The starting design was an antibody Fv that sat against the strands and neighbouring loops of a T9SS type A sorting domain-containing protein from Phaeodactylibacter sp., engaging it with both chains. All structures and binding effects described here were predicted by a model, not measured in a laboratory.

The target sequence: MQTIKPPIEQAKRGKQAAELRISPNPARELLTVILPDHLTTGQLELYDMQGRQILQRTLVSQRSEVRLPGVQGVYIVMIYTSDSNLLHRQLLVIQ

The starting design: VH: QVQLVQSGAEVKKPGASVKVSCKASGYTFTNYFINWVRQAPGQGLEWIGVIRPKNDNIWLDQKFKDRVTITVDKSTSTAYMELSSLRSEDTAVYYCARTTPPLEGFDYWGQGTLVTVSS VL: EIVLTQSPATLSLSPGERATLSCRASESVLDNGINYLNWFQQKPGQPPKLLIHAGSFLHSGVPSRFSGSGSGTDFTLTISSLEPEDFAVYFCQQSVNNIYTFGGGTKVEIK

Here is the predicted structure of the unmutated complex.
Amino acid sequence: MQTIKPPIEQAKRGKQAAELRISPNPARELLTVILPDHLTTGQLELYDMQGRQILQRTLVSQRSEVRLPGVQGVYIVMIYTSDSNLLHRQLLVIQ
Amino acid sequence: QVQLVQSGAEVKKPGASVKVSCKASGYTFTNYFINWVRQAPGQGLEWIGVIRPKNDNIWLDQKFKDRVTITVDKSTSTAYMELSSLRSEDTAVYYCARTTPPLEGFDYWGQGTLVTVSS
Amino acid sequence: EIVLTQSPATLSLSPGERATLSCRASESVLDNGINYLNWFQQKPGQPPKLLIHAGSFLHSGVPSRFSGSGSGTDFTLTISSLEPEDFAVYFCQQSVNNIYTFGGGTKVEIK
């Protein structure tokens, strides 16, 4: 018998407006990430529009500042829990 | 170079099961999702399900939920899809495909495995 | 759950002509600034090939004659001037949730 882990029904992708915040957007050099109230750790990944991972950062507090690459463009930011469950994904413009 | 290589064609009778393998190479296996998609002859694409190898999270199309098992073996960078209780309408080419994490596009596909279900 | 409807089912065109392919989603695929709508090309006997992601972004190595437009529920793939290798079937696919769907496809065939 094979065990199937069901997907987490709570909208990992859609429930972020009230709890998780990323600012500013557009951004220049720094991105502020505020995790949901109950979380103090997480992972941030930044991707370009070709799907290449540009950077990865371990978030070690509820509020973190992340230095962004100096290349202007459109990016995707992904935020995960420490156990790799997706918390948030969002378009990010770097100017 | 990213490559997904699938097991060979299968001929099965109704009621049997089939297990298709998909061996990945050229990238860090646990960083990407593996999807299974099928295409009946002359028909469009039908998504079956996806697994995240990093944590074994699985999402399935509801129509396959009771008949499909998707697994990975991280030590061999291989994904598997098993479809049980086969019917003639399950005759199709079965593909594995890698999902790009941020956009969930299927950027690399296996060559396909033809599964024929006939009496 | 999200149904993707592609039209027309078949386009019969000549090399050099402009092709316009439509994909309509039953629910919006826009989430947090990203349109989770992808376009694929498939030739007989081959797996699909990713052309466009996020509604309008060309995948690496895809010729600039391909372009994607639209947002939310209505999307268009345009081939500005058909080359012989562009006669194929084109699919849209949504990825806004962990449950993905494909459109029925548009076959672009030589007139």
């Amino acid at each position: 018998m094979q065990t199937i882990k069901p997907p987490i029904e709570q909208a990992k992708r859609g429930k972020q407006a009230a709890e998780l915040r990323i600012s500013p957007n557009p951004a220049r050099e720094l991105l502020t990430v505020i995790l949901p109230d109950h979380l103090t750790t997480g992972q941030l990944e930044l991707y370009d529009m070709q799907g290449r991972q540009i950077l990865q950062r371990t978030l070690v507090s509820q509020r973190s500042e992340v230095r962004l690459p100096g290349v202007q463009g459109v990016y995707i930011v992904m935020i995960y829990t420490s156990d790799s469950n997706l918390l948030h994904r969002q378009l990010l413009v770097i100017q | 170079q990213v490559q997904l290589v699938q097991s060979g064609a299968e001929v099965k009778k109704p009621g049997a099961s089939v297990k298709v393998s998909c061996k990945a190479s050229g990238y860090t296996f646990t960083n990407y999702f593996i999807n299974w998609v099928r295409q009946a002859p002359g028909q469009g694409l039908e998504w079956i399900g996806v697994i995240r190898p990093k944590n074994d999270n699985i999402w399935l199309d509801q129509k396959f939920k009771d008949r499909v098992t998707i697994t990975v073996d991280k030590s061999t960078s291989t994904a598997y899809m098993e479809l049980s209780s086969l019917r003639s309408e399950d005759t199709a080419v079965y593909y594995c495909a890698r999902t790009t994490p941020p956009l969930e596009g299927f950027d690399y596909w296996g060559q396909g495995t033809l599964v024929t279900v006939s009496s | 759950e999200i149904v993707l409807t592609q039209s027309p089912a078949t386009l019969s065109l000549s090399p050099g002509e402009r092709a316009t392919l439509s994909c309509r989603a039953s629910e919006s695929v826009l989430d947090n600034g990203i349109n989770y709508l992808n376009w694929f090309q498939q030739k007989p006997g081959q797996p699909p090939k990713l052309l466009i992601h996020a509604g309008s972004f060309l995948h690496s190595g895809v010729p600039s004659r391909f372009s994607g437009s639209g947002s939310g529920t209505d999307f268009t793939l345009t081939i500005s001037s058909l080359e012989p290798e562009d006669f194929a079937v084109y699919f849209c696919q949504q990825s806004v949730n962990n449950i993905y769907t494909f459109g029925g496809g548009t076959k672009v065939e030589i007139k």

Numbering runs sequentially along each chain. H: and L: mark the antibody's heavy and light chains, and target residues have no prefix. In CDR-H3, H:P102 and H:L103 covered a hydrophobic patch of Y47, M49, I76 and M78, while H:E104 formed salt bridges with R13 and R89. CDR-L1 lay along R89, Q90 and L91, CDR-L2 met M49 and Q50, and CDR-H2 reached I4, P7, Y80, S84 and N85. This was the first working design.

The first mutant, L:F57N, left predicted affinity about the same. The phenylalanine in CDR-L2 had rested against M49, and asparagine only grazed it, so the ring seemed dispensable. The change was not kept.

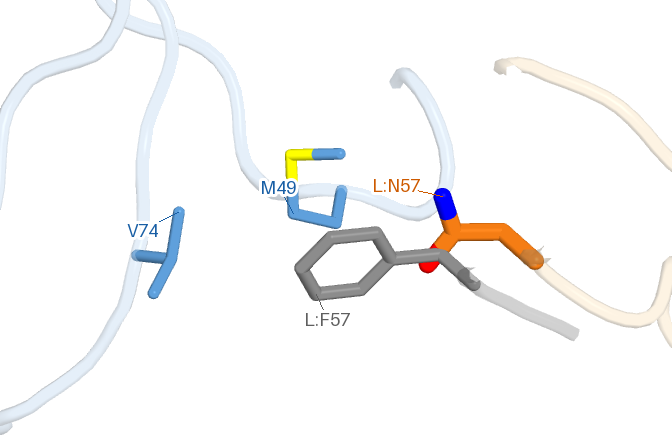
L:F57N beside M49 and V74, with the old side chain gray, the new one orange and target residues blue. Each close-up shows one of several predicted models, with close polar atoms joined by dashes; the discussion ignores those that don't recur across predictions.

Next, L:G33N in CDR-L1 came out behind in the prediction. Both residues merely brushed L91, but the antibody shifted and H:K54 lost contact with S84. Perhaps the loop needed glycine's backbone freedom.

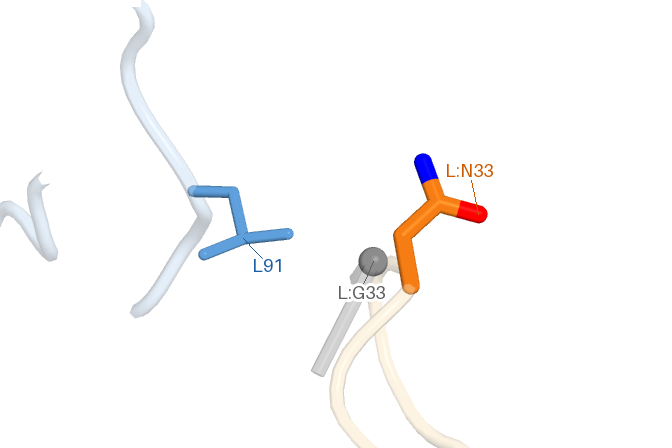
L:G33N near the target's L91.

With H:W59T in CDR-H2, predicted affinity was higher. Tryptophan had leaned on P7; threonine kept that contact and added a hydrogen bond to the backbone of I8, while L:I34 gained contact with R89. A small hydroxyl-bearing side chain apparently suited the exposed backbone of this target loop. This became the working design.

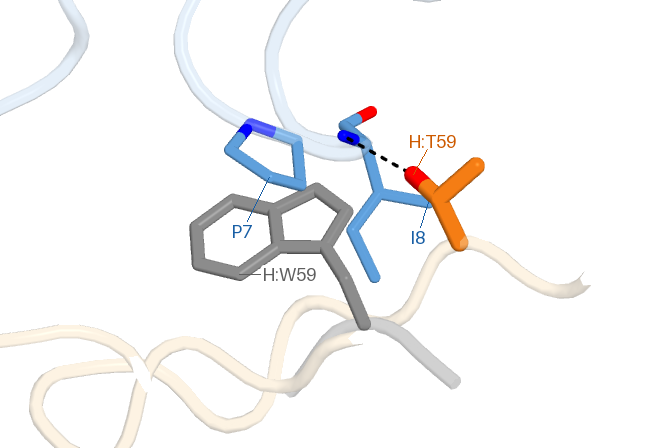
H:W59T with P7 and I8 of the target.

L:F57I was predicted to destabilize the complex. Isoleucine still lay against M49, but the pose moved, parting H:L103 from M49 and L:I34 from R89, despite new contacts elsewhere. Since asparagine had been tolerated here, isoleucine's branched shape was a likelier cause than the missing ring.

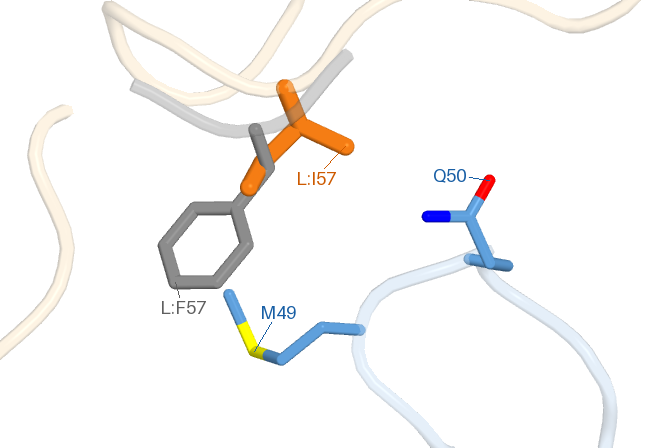
L:F57I next to M49 and Q50.

H:I58T came out level in the prediction. In the working design this CDR-H2 isoleucine had no lasting target contact. Threonine just reached I8, and L:N98 gained contact with E9, including a hydrogen bond to its backbone. These additions brought no clear benefit, and the mutant was set aside.

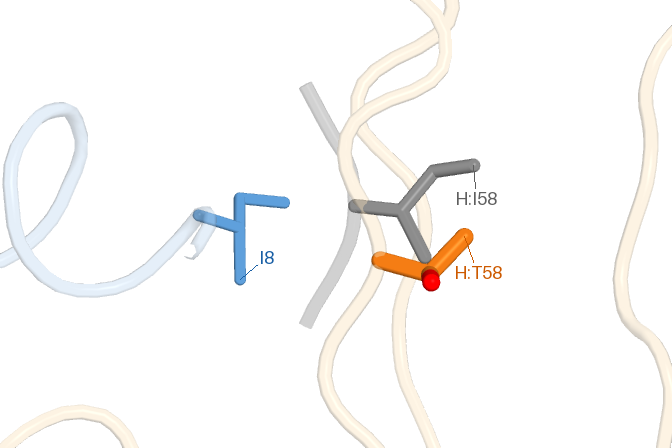
H:I58T near the target's I8.

Nearby, H:N55R made no appreciable difference to predicted affinity. Asparagine had skimmed N85, whereas arginine lay against D83 and S84, forming a salt bridge with D83 and a hydrogen bond to its backbone. The cost of ordering and desolvating a long charged side chain may have cancelled the gain. Asparagine stayed.

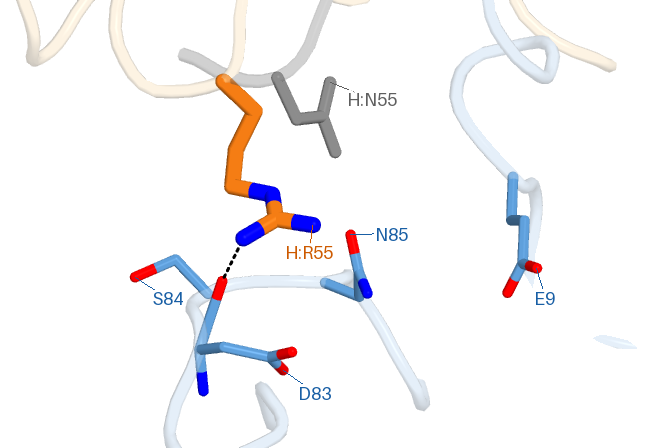
H:N55R with E9, D83, S84 and N85.

The L:G33L mutant was expected to be a weaker binder. Leucine made fuller contact with L91 than glycine had, and H:N57 gained a hydrogen bond to N85, but the antibody moved. Polar and hydrophobic replacements had now both fallen behind, suggesting that glycine's small size or flexibility mattered.

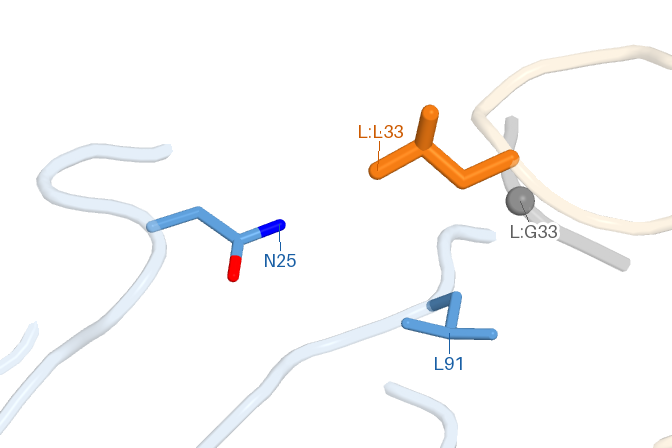
L:G33L alongside N25 and L91.

H:P53A came out ahead in the prediction and was carried forward. Neither proline nor alanine made steady contact with the target, so the contacts did not explain the result. Releasing proline's backbone constraint might have let CDR-H2 settle more comfortably.

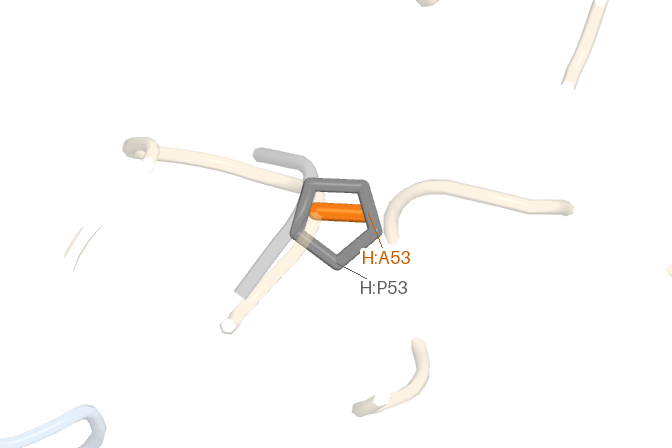
H:P53A, with the old binder laid onto the new pose and no target residue close enough to draw.

The next mutant combined H:P101R, H:P102D, L:Y36N and L:H53Y, and its predicted affinity was far lower. H:P102 had covered Y47, I76 and M78; aspartate met L86 instead. H:R101 exchanged proline's backbone hydrogen bond to R89 for contacts with Y80 and a salt bridge to E45. L:N36 still hydrogen-bonded to R89 but lacked tyrosine's packing, and L:Y53 bonded to the backbone of G51 where histidine had bonded to that of M49. The pose shifted too. Putting charge at the hydrophobic patch was a plausible cause, although no change was tested alone.

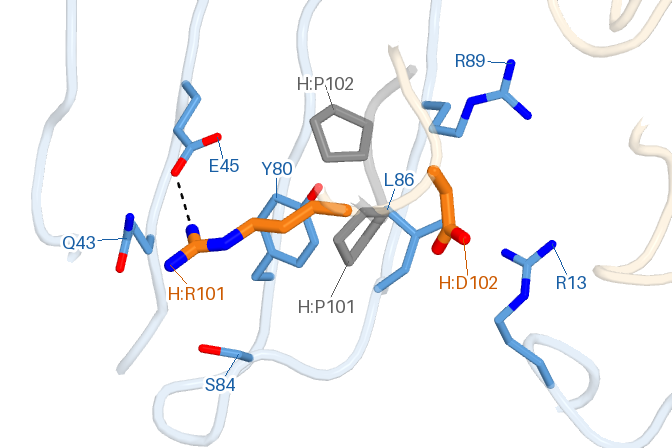
H:P102D and H:P101R near E45, Y80, L86 and R89, with the old binder laid onto the new pose.

Together, H:K54L, H:I58T, H:T99D and H:E104L were predicted to stabilize the complex. H:L104 gave up glutamate's salt bridge with R89 and took over M49 and I76 from H:L103. Meanwhile H:T100 gained contact with G51, and H:P101 with Y47 and M78. H:L54 brushed S84, where lysine had made no steady contact. H:T58 grazed P6 and I8, losing the contacts isoleucine had by then made with Q2 and K5, and H:D99, like the threonine before it, had no steady partner. Fuller coverage of the hydrophobic patch may have helped, but the credit could not be divided. All four changes entered the working design.

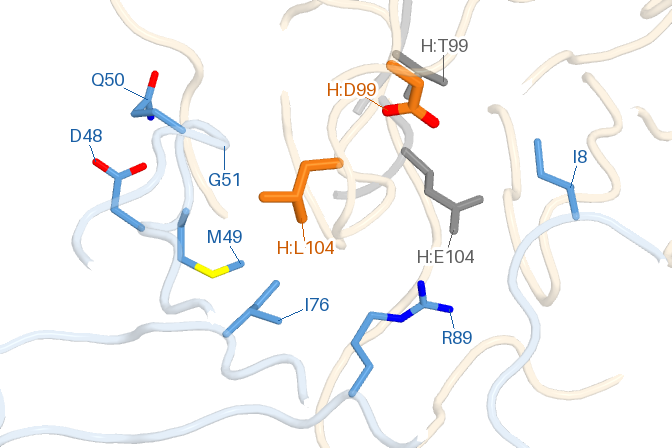
H:E104L and H:T99D with target residues including M49, G51, I76 and R89.

A mutant carrying H:F33Y, H:R52Y, H:D56Q and L:F57I came out behind in the prediction. H:F33 had lain against I8 and E9, whereas tyrosine met P7. Replacing H:R52 removed its contact with I8 and its hydrogen bond to the S84 backbone, and H:Q56 lost a faint contact with K5. L:I57 only skimmed M49 and Q50, where phenylalanine had covered M49 and V74. As the antibody shifted, CDR-L2 also lost its hydrogen bonds to Q50. Losses on both chains probably contributed.

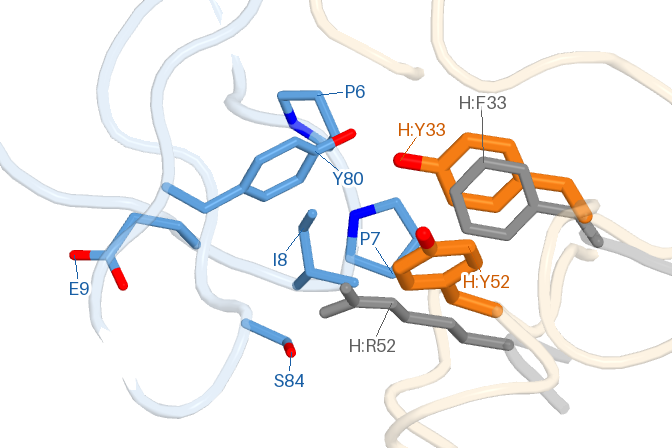
H:R52Y and H:F33Y with P6, P7, I8, E9, Y80 and S84.

For H:N55V, predicted affinity was much lower. Asparagine had only brushed K5, and valine had no steady contact, too small a difference to explain the result. However, the pose changed: H:F33 and H:R52 left I8, and CDR-H3 rearranged against G51 and R89. As arginine had been tolerated earlier, valine's branching next to the backbone may have distorted CDR-H2.

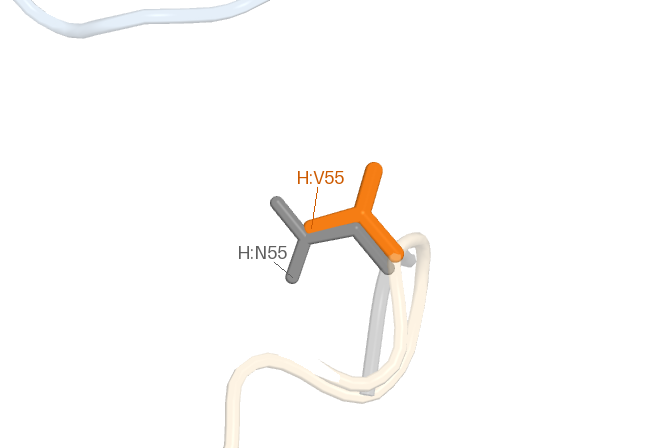
H:N55V, with no target residue near enough to be drawn.

The combination of H:F33L, H:T59N, H:L103M and L:S60R was expected to be a weaker binder. H:L33 lost the ring's contacts with I8 and E9, H:N59 lacked threonine's hydrogen bond to I8, and H:M103 only grazed I8 and R89, where leucine had rested against R89. L:R60 kept the hydrogen bond to Q50, which came from its backbone. A looser hold around I8 was a reasonable explanation, though no change was isolated.

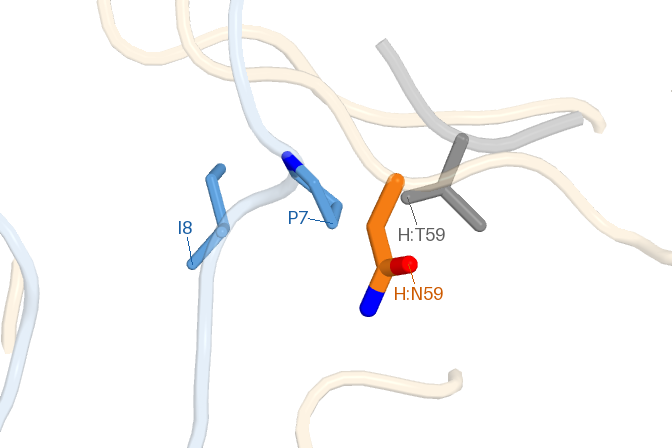
H:T59N beside P7 and I8.

In CDR-L1, L:I34H was predicted to destabilize the complex. Isoleucine had nestled among I76, R89, Q90 and L91, and histidine retained only I76. Both CDR-H3 prolines also lost M78. The flat, more polar ring seemed a poorer fit, and new contacts with I8, E9 and R13 did not compensate.

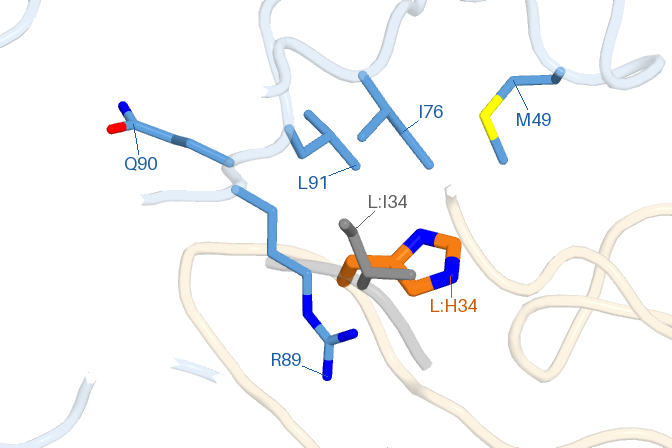
L:I34H among M49, I76, R89, Q90 and L91.

H:F33M in CDR-H1 gave lower predicted affinity. Methionine did not keep phenylalanine's contacts with I8 and E9, and in the shifted pose H:R52 traded I8 for Y80 while H:P101 left M78. Tyrosine and leucine had also lost I8 and E9 in the combined mutants, suggesting that phenylalanine's particular shape suited this loop.

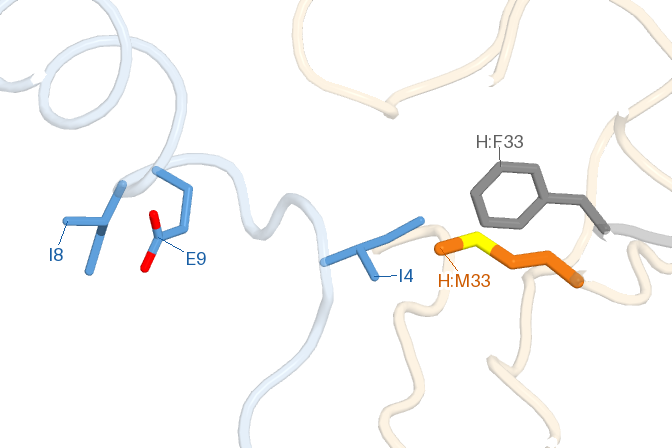
H:F33M with I4, I8 and E9.

The best design overall therefore carried H:P53A, H:K54L, H:I58T, H:W59T, H:T99D and H:E104L, with the light chain unchanged. It came out far ahead of the start in the prediction, and its interface was modelled with confidence.

Its sequence: VH: QVQLVQSGAEVKKPGASVKVSCKASGYTFTNYFINWVRQAPGQGLEWIGVIRALNDNTTLDQKFKDRVTITVDKSTSTAYMELSSLRSEDTAVYYCARDTPPLLGFDYWGQGTLVTVSS VL: EIVLTQSPATLSLSPGERATLSCRASESVLDNGINYLNWFQQKPGQPPKLLIHAGSFLHSGVPSRFSGSGSGTDFTLTISSLEPEDFAVYFCQQSVNNIYTFGGGTKVEIK

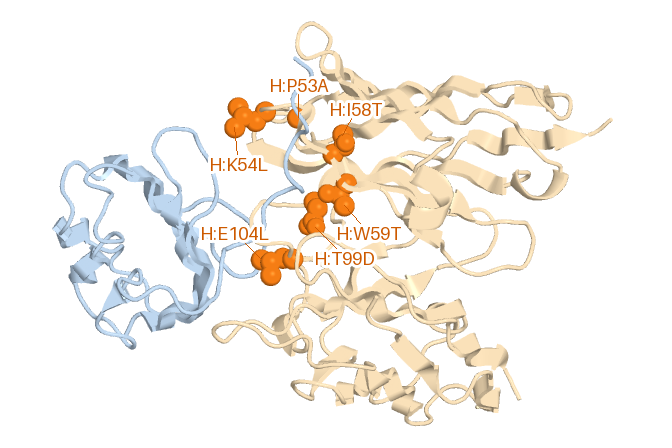
The whole final complex, with the target pale blue, the binder pale orange and side chains that differ from the start as orange spheres.

So what did this target want from a binder? The predictions favored nonpolar cover over Y47, M49, I76 and M78, supplied by H:P101, H:P102 and H:L104. Along R89 to L91, they favored the branched hydrophobic L:I34, flanked by hydrogen bonds from L:N32 and L:Y36. Around I8, they preferred phenylalanine at H:33 and a small hydrogen-bonding threonine at H:59, with H:R52 bridging to S84, while CDR-L2 held Q50 largely through its backbone.

Residues with little target contact mattered too: the predictions favored glycine at L:33 and alanine over proline at H:53. They argued against valine at H:55, isoleucine at L:57, histidine at L:34 and, less certainly, charged replacements for the CDR-H3 prolines. Extra contacts alone did not ensure higher predicted affinity, and every mutant that shifted the antibody's pose came out behind.